# Exploring replacements in a minibinder against a monooxygenase family protein

The target is an antibiotic biosynthesis monooxygenase family protein from unclassified Solwaraspora, or possibly one domain of it.

Target sequence: MAAPQTARAPEAPEASQTDQWPESATAYRVLLRMQVKAGQDDQFVRAWCSGAATIAAEAAQLGQSLSRSDTEPGVYYIVSDWTDEASFRDYEQSDRHQEHRARLHPYRESGSMSTMTVVAVRPADAAGPRAGDGAGPPAADGADR

Starting minibinder: MKLAKKAREIVEIVESEGAELTVRLVKVDGIERFVLKFKDNEGEIYFVYWLAGQVEDPKFVYYDYYGNFKTVNHEEMKEVLEEVFA

The predicted pose of the binder on its target:
């Protein structure tokens, strides 16, 4: 981020409404690390998948993923993005979330949660064989975040 | 609402601290669990789950206010509550 030039350049305030730095860059992110019980990986993944629609139906939910750690045996991570902390906390305390937790309990030993605010997002450029002619890509709109 | 003795003791500890709490029955895939939701002295929210059918020695899935969770036995659950309300 070119922070030293945002204070004096009109680019920062005017550009804040462009595709370059979407307003949703401040999403509230929840990271859950879970130790799954030995031999229960498939059952855990299926249970998570069957319950994920409940979370996905939340209006404040921006997306979620379940990943298996490549380096920690039996460990899985959920990343879940929300429009704001209050909306996540309302869901966290809801009956439907308690049911989602209960569905997963048979397969999990323990877990830890970290929360964070997404402060910047840089989507990947559309890559292609550009032959190095030096022409910058035209500005693309429509990447709304 | 009929609670196993060890579970009732856990709920009574929270009640004795004067904490706001609820206990609810949640049924998922034919399996019933109790959910204890309570607040500590700062208003932070905690959850404790246990199988309704475990009448002798329930295991508790405890969530702290940060969202960390682990399965604990009755004695460990009492120790946790001592720390929460210390």
């Amino acid at each position: 981020m070119a922070a030293p030039q945002t204070a004096r350049a009109p680019e920062a305030p005017e550009a804040s409404q462009t595709d370059q730095w979407p307003e949703s860059a401040t999403a509230y992110r929840v990271l859950l690390r879970m130790q799954v019980k030995a031999g229960q990986d498939d059952q855990f993944v299926r249970a998570w998948c069957s319950g994920a629609a409940t979370i996905a139906a939340e209006a404040a939910q921006l997306g979620q993923s379940l990943s298996r750690s490549d380096t920690e045996p039996g460990v899985y991570y959920i990343v879940s993005d929300w429009t704001d902390e209050a909306s996540f906390r309302d869901y966290e305390q809801s009956d439907r979330h308690q049911e989602h937790r209960a569905r997963l309990h048979p397969y999990r030993e323990s877990g830890s949660m970290s929360t964070m605010t997404v402060v910047a997002v840089r989507p990947a450029d559309a890559a292609g064989p550009r032959a190095g002619d030096g022409a910058g890509p035209p500005a693309a709109d429509g990447a709304d975040r | 609402m009929k609670l196993a003795k060890k579970a009732r003791e856990i709920v009574e500890i929270v009640e004795s601290e004067g904490a706001e709490l609820t206990v609810r029955l949640v049924k998922v895939d034919g399996i019933e669990r109790f959910v204890l939701k309570f607040k500590d002295n700062e208003g932070e929210i905690y959850f404790v789950y246990w199988l309704a059918g475990q009448v002798e020695d329930p295991k508790f899935v405890y969530y702290d206010y940060y969202g960390n969770f682990k399965t604990v036995n009755h004695e460990e659950m009492k120790e946790v509550l001592e720390e929460v309300f210390a």

Every structure and every effect on binding described here comes from computation, with no experimental measurement behind it.

## The strand pairing and the helical face

The first variant makes the replacement F69H in the binder's fifth strand. F69 lies against target M34, R108, S110 and G111, and its backbone hydrogen-bonds to that of G111. Predicted binding is reduced, so the starting design remains the reference, the design against which variants are compared. Histidine keeps the backbone pairing and adds hydrogen bonds to target R108 and G111, but loses M34. Those bonds probably cannot make up for the lost nonpolar contact.

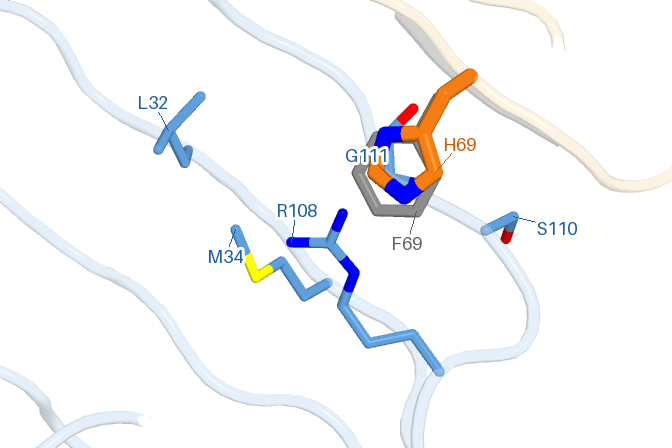
F69H beside target M34, R108, S110 and G111, with the old side chain in gray, the new one in orange and target residues in blue. These views use one predicted model apiece and draw its polar contacts as dashes; the text goes by what most predictions agree on, which may be fewer bonds.

V26I lengthens a side chain on the binder's first strand, where valine rests against E99 of the target's helical face. This variant is more likely to bind, by the model, and becomes the reference. Isoleucine only grazes target Q98, E99 and A102, while binder R24 takes over from binder Y49 in hydrogen-bonding to Q98. The extra carbon may help the surfaces settle together, though the contacts give no clear explanation.

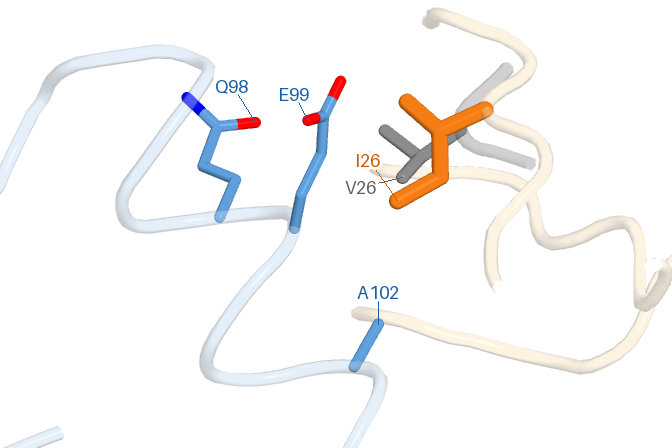
V26I with target Q98, E99 and A102.

The next variant combines K37R, V61D and Y63W. Binder K37, on the second strand, brushes target Q93. On the fourth strand, V61 touches target H105, and Y63 lies against R101 and H105 while hydrogen-bonding to H105 and R108. Predicted binding is sharply reduced, and the model cannot place the binder reliably. A new charge beside H105 or an oversized ring could be responsible, but the replacements cannot be judged separately.

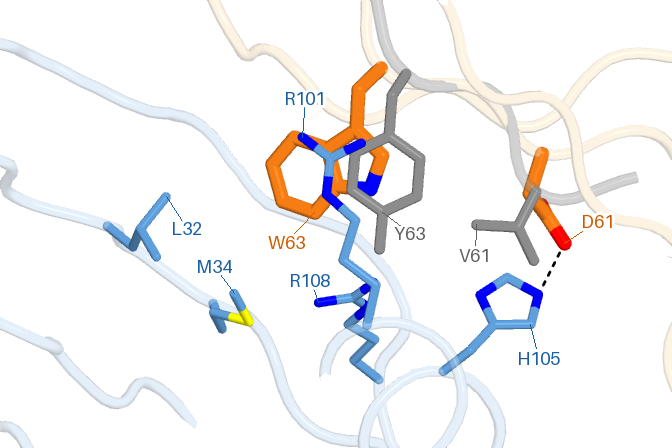
Y63W and V61D with target R101, H105 and R108.

F69L puts an aliphatic side chain in place of the binder ring that meets target M34, R108, S110 and G111. The variant is far less likely to bind, by the model, and has no dependable docked arrangement. Together with the histidine result, this suggests that the site needs phenylalanine's size and flat shape as well as its nonpolar character.

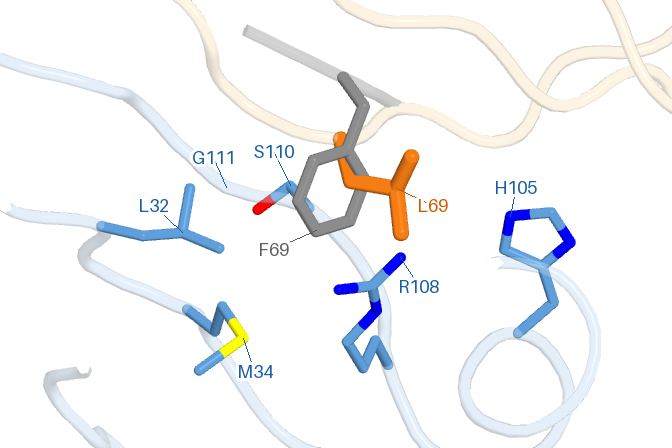
F69L laid onto the reference pose, with target M34, R108, S110 and G111.

With K37Y, the binder lysine that brushes target Q93 gives way to tyrosine. Predicted binding is greatly reduced, and the binder's placement is again uncertain. A rigid ring may fit poorly where a flexible, charged chain sat, but there are no trustworthy contacts to confirm this.

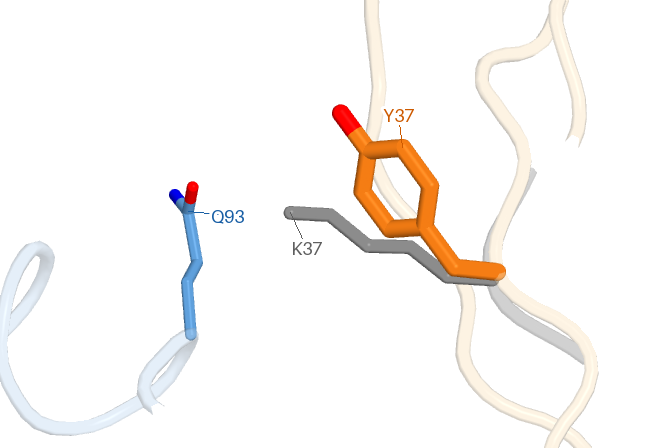
K37Y laid onto the reference pose, with target Q93.

## Around target R101, H105 and R108

Y63D exchanges the binder tyrosine that touches target R101, H105 and R108 for a short acid. Predicted binding is improved, and this variant becomes the reference. D63 forms a salt bridge with target R101 and keeps a hydrogen bond to H105. Elsewhere, binder Y49 reaches target A102, binder F69 reaches H105, and binder T71 hydrogen-bonds to the R108 backbone. Pairing the arginine with an opposite charge is a plausible source of the gain.

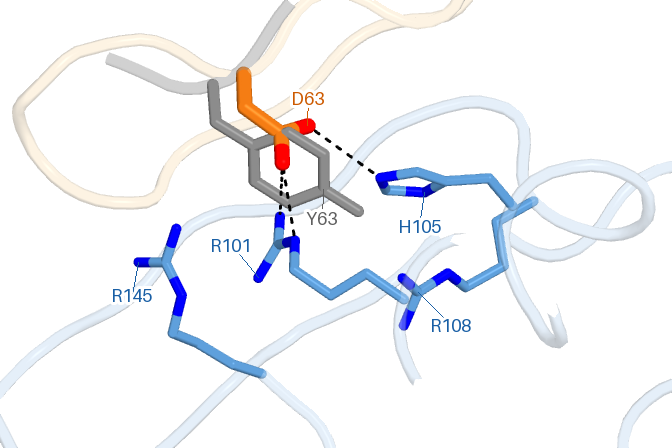
Y63D with target R101, H105 and R108.

F69Y adds a hydroxyl to the binder ring, which now contacts target L32, M34, H105, R108, S110 and G111. By the model, the result is much less likely to bind. Tyrosine hydrogen-bonds to target R108 but loses L32, M34 and H105, and binder N68 and T71 lose hydrogen bonds to the target backbone. New contacts from binder I45 to target Q93 and binder Y65 to target R89 do not compensate. The hydroxyl probably keeps the ring out of the nonpolar patch, disturbing the strand pairing.

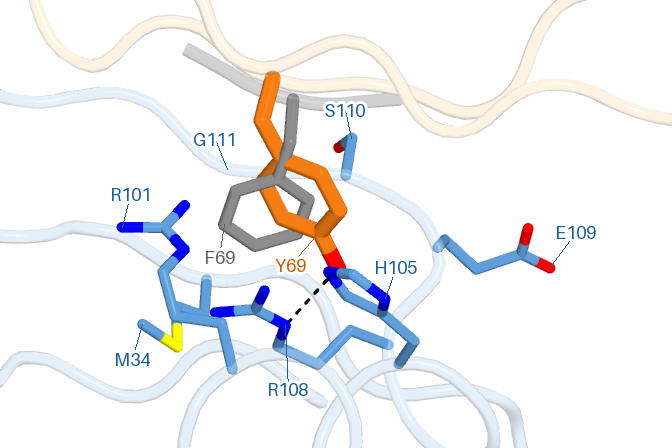
F69Y with target M34, H105, R108, S110 and G111.

F47D, Q54D and D63Y come together in the next variant. Binder F47, on the third strand, touches target Q98, binder Q54 sits in a loop without lasting target contact, and binder D63 pairs with target R101 and hydrogen-bonds to H105. The combination is more likely to bind, by the model, and is adopted as the reference. D47 now supplies the salt bridge to target R101, the restored Y63 regains its hydrogen bonds to H105 and R108, and D54 stays clear of the target. Binder I26 and V35 also close in on target Q98. Moving the acid may let the binder have both the charge pair and the tyrosine, although no replacement is tested alone.

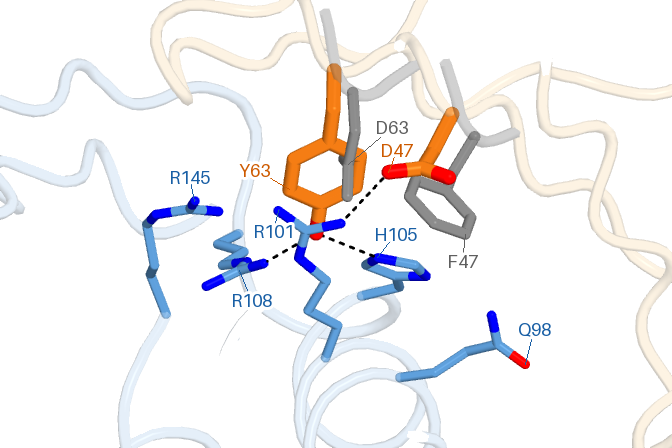
D63Y and F47D with target Q98, R101, H105 and R108.

## Along the helix from target Q93 to H105

D29L alters a binder loop residue that forms a salt bridge with target R103. Predicted binding is strongly reduced. Leucine makes only glancing contact with R103, and binder R33 and T71 lose hydrogen bonds to the backbones of target A102 and E109. The charge pair likely helps hold the binder in position, which a nonpolar side chain cannot do as well.

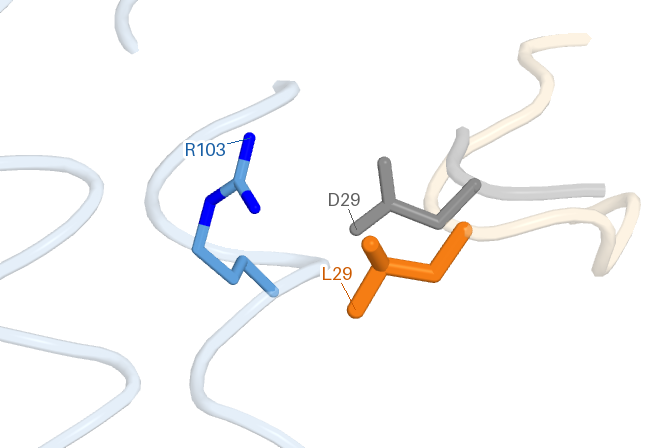
D29L with target R103.

Another variant carries I26M, V35N and Y49H. Binder I26, V35 and Y49, on neighboring strands, all touch target Q98, and Y49 also covers R101 and H105. Here the binder is far less likely to bind, by the model. M26 only skims target Q98 and A102, and N35 makes no lasting contact. H49 hydrogen-bonds to target R101 and keeps H105 but leaves Q98. Thinner packing around Q98 is a likely cause, though the blame cannot be divided.

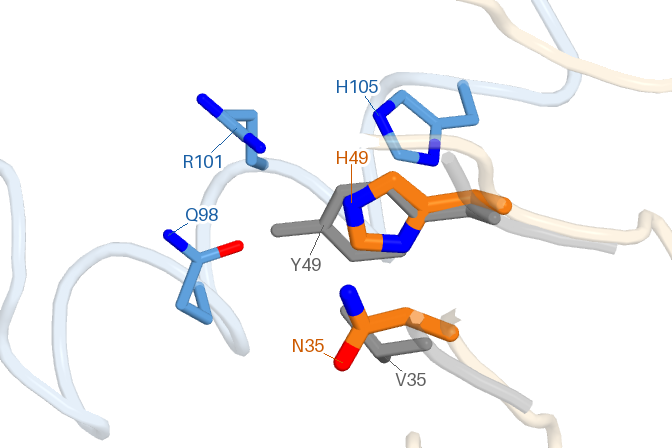
Y49H and V35N with target Q98, R101 and H105.

I26F, R33F and Y63D are tried as a set. Binder I26 touches target Q98, binder R33 rests on target A102 and hydrogen-bonds to its backbone, and binder Y63 engages target R101, H105 and R108. Predicted binding is reduced. F26 meets target Q98 and E99, while F33 keeps the A102 contact without the hydrogen bond. D63 pairs with target R101 again, but binder Y49 loses touch with that arginine. Y63D helped earlier, so either the new rings are costly or the acid is less useful once binder D47 is present.

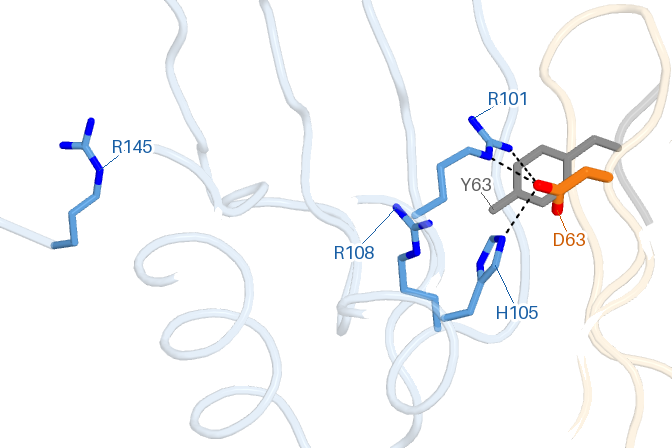
Y63D with target R101, H105 and R108.

The following variant introduces R33Q, E44N and V61I. Binder R33 holds the backbone of target A102, binder E44 on the third strand has no regular partner on the target, and binder V61 touches target H105. Predicted binding is improved, and all three replacements enter the reference. Q33 preserves the A102 interactions and adds a hydrogen bond to target H105, I61 still touches H105, and N44 remains out of contact. Binder T71 also gains a hydrogen bond to the target E109 backbone. A closer fit around H105 may explain the gain, but the credit belongs to the set.

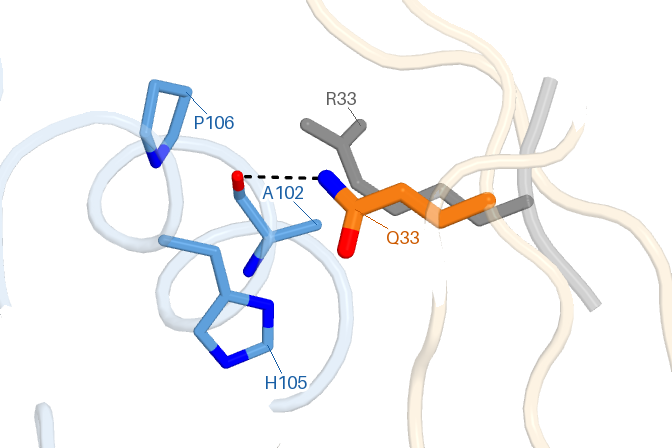
R33Q with target A102 and H105.

D47Y, V55D and P58I change the binder acid paired with target R101 and two loop residues that make no persistent target contact. Predicted binding is essentially unchanged, and the reference is kept. Y47 gives up the salt bridge and lies against target Q98, while D55 and I58 stay off the interface. Packing may offset the lost charge pair, which suggests that this salt bridge is not indispensable.

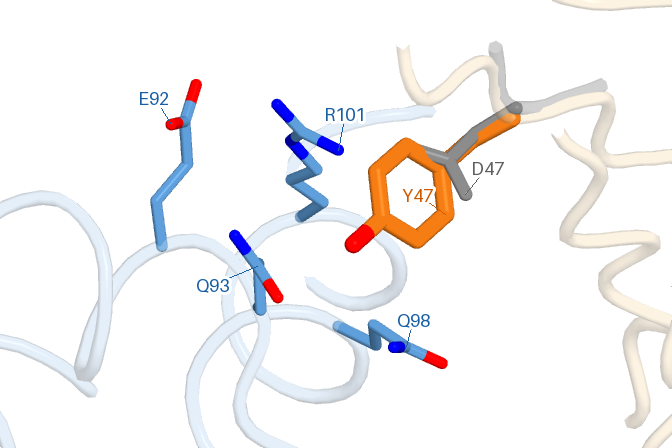
D47Y with target Q98 and R101.

## The flanks and center of the interface

R24K, D29I and F69Y span the binding surface. Binder R24 and D29 form salt bridges with target D95 and R103 respectively, and binder F69 lies against target M34, R108, S110 and G111. This variant is less likely to bind, by the model. K24 keeps its bridge and hydrogen-bonds to target Q98, but I29 touches R103 without a charge pair, and Y69 again loses M34 while gaining polar contacts. Both losses echo earlier single replacements and may contribute here.

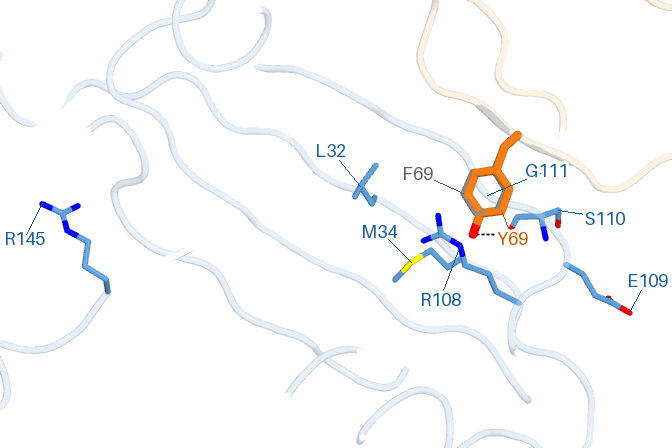
F69Y with target M34, R108, S110 and G111.

K37R is paired with L51Y. Binder K37 only brushes target Q93, and binder L51, on the third strand, makes no sustained contact. The model finds this variant more likely to bind, and it becomes the reference. R37 hydrogen-bonds to the backbone of target Q93 and lies along Q93 and Q98, despite the nearby positive charge of R101. Y51 lightly meets target H105 and P106, and binder R24 gains a salt bridge to target E99. Arginine's reach offers a plausible explanation, though Y51 may contribute. K37R was also in an earlier variant that scored poorly, so a combination can conceal a tolerable replacement.

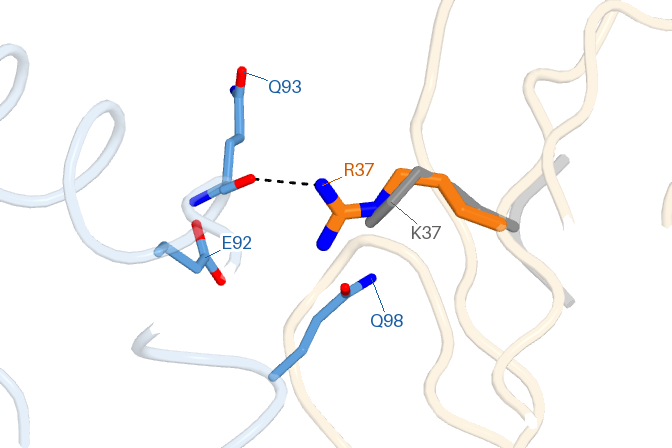
K37R with target Q93 and Q98.

I26Q, Q33W and K70Y make up another variant. Binder I26 touches target Q98 and E99, binder Q33 hydrogen-bonds to target H105 and the A102 backbone, and binder K70, on the fifth strand, skims target E109 and S110. Predicted binding is reduced by a wide margin. Q26 and Y70 meet the same neighbors as before, while W33 covers target A102, H105 and P106 without the hydrogen bonds. Binder R24 loses its bridge to target E99, and binder R37 and D47 lose interactions with target Q98. The damaged polar network may be the cause, but no single replacement is isolated.

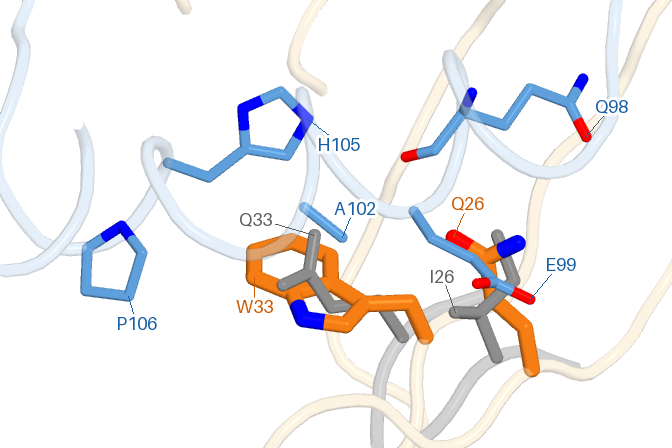
Q33W and I26Q with target Q98, E99, A102, H105 and P106.

## What the predictions favor

The best design overall carries V26I, R33Q, K37R, E44N, F47D, L51Y, Q54D and V61I. Its interface is modelled with confidence, and its predicted binding is greatly improved over the start.

Final minibinder: MKLAKKAREIVEIVESEGAELTVRLIKVDGIEQFVLRFKDNEGNIYDVYWYAGDVEDPKFIYYDYYGNFKTVNHEEMKEVLEEVFA

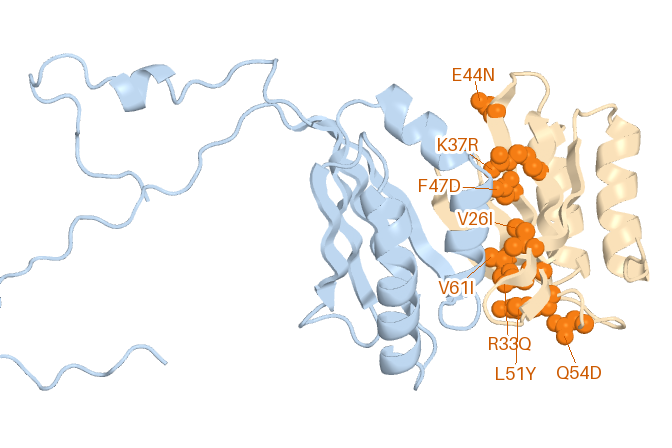
The whole final complex, with the target in pale blue, the binder in pale orange and side chains that differ from the start as orange spheres.

The predictions favor a binder that pairs with the target strand at G111 and M113 while covering the helical face. Binder position 69 needs phenylalanine against target M34, since histidine, leucine and tyrosine all reduce predicted binding. Around target Q98 and H105, the favored design packs binder I26, V35, Y49 and I61, with Q33 and Y63 supplying hydrogen bonds, although much of this evidence comes from combined replacements.

Complementary charges complete the interface: binder D29 faces target R103, and binder R24 faces target D95 and E99. An acid at binder position 47 or 63 suits target R101, but it appears optional, and nothing supports having both. At binder position 37, a long, flexible arginine suits target Q93.

The predictions argue against a nonpolar residue at binder position 29, tyrosine at 37 and, less certainly, aromatic rings at 33 or thinner packing around target Q98. Above all, they discourage trading the nonpolar contact of binder F69 for extra hydrogen bonds.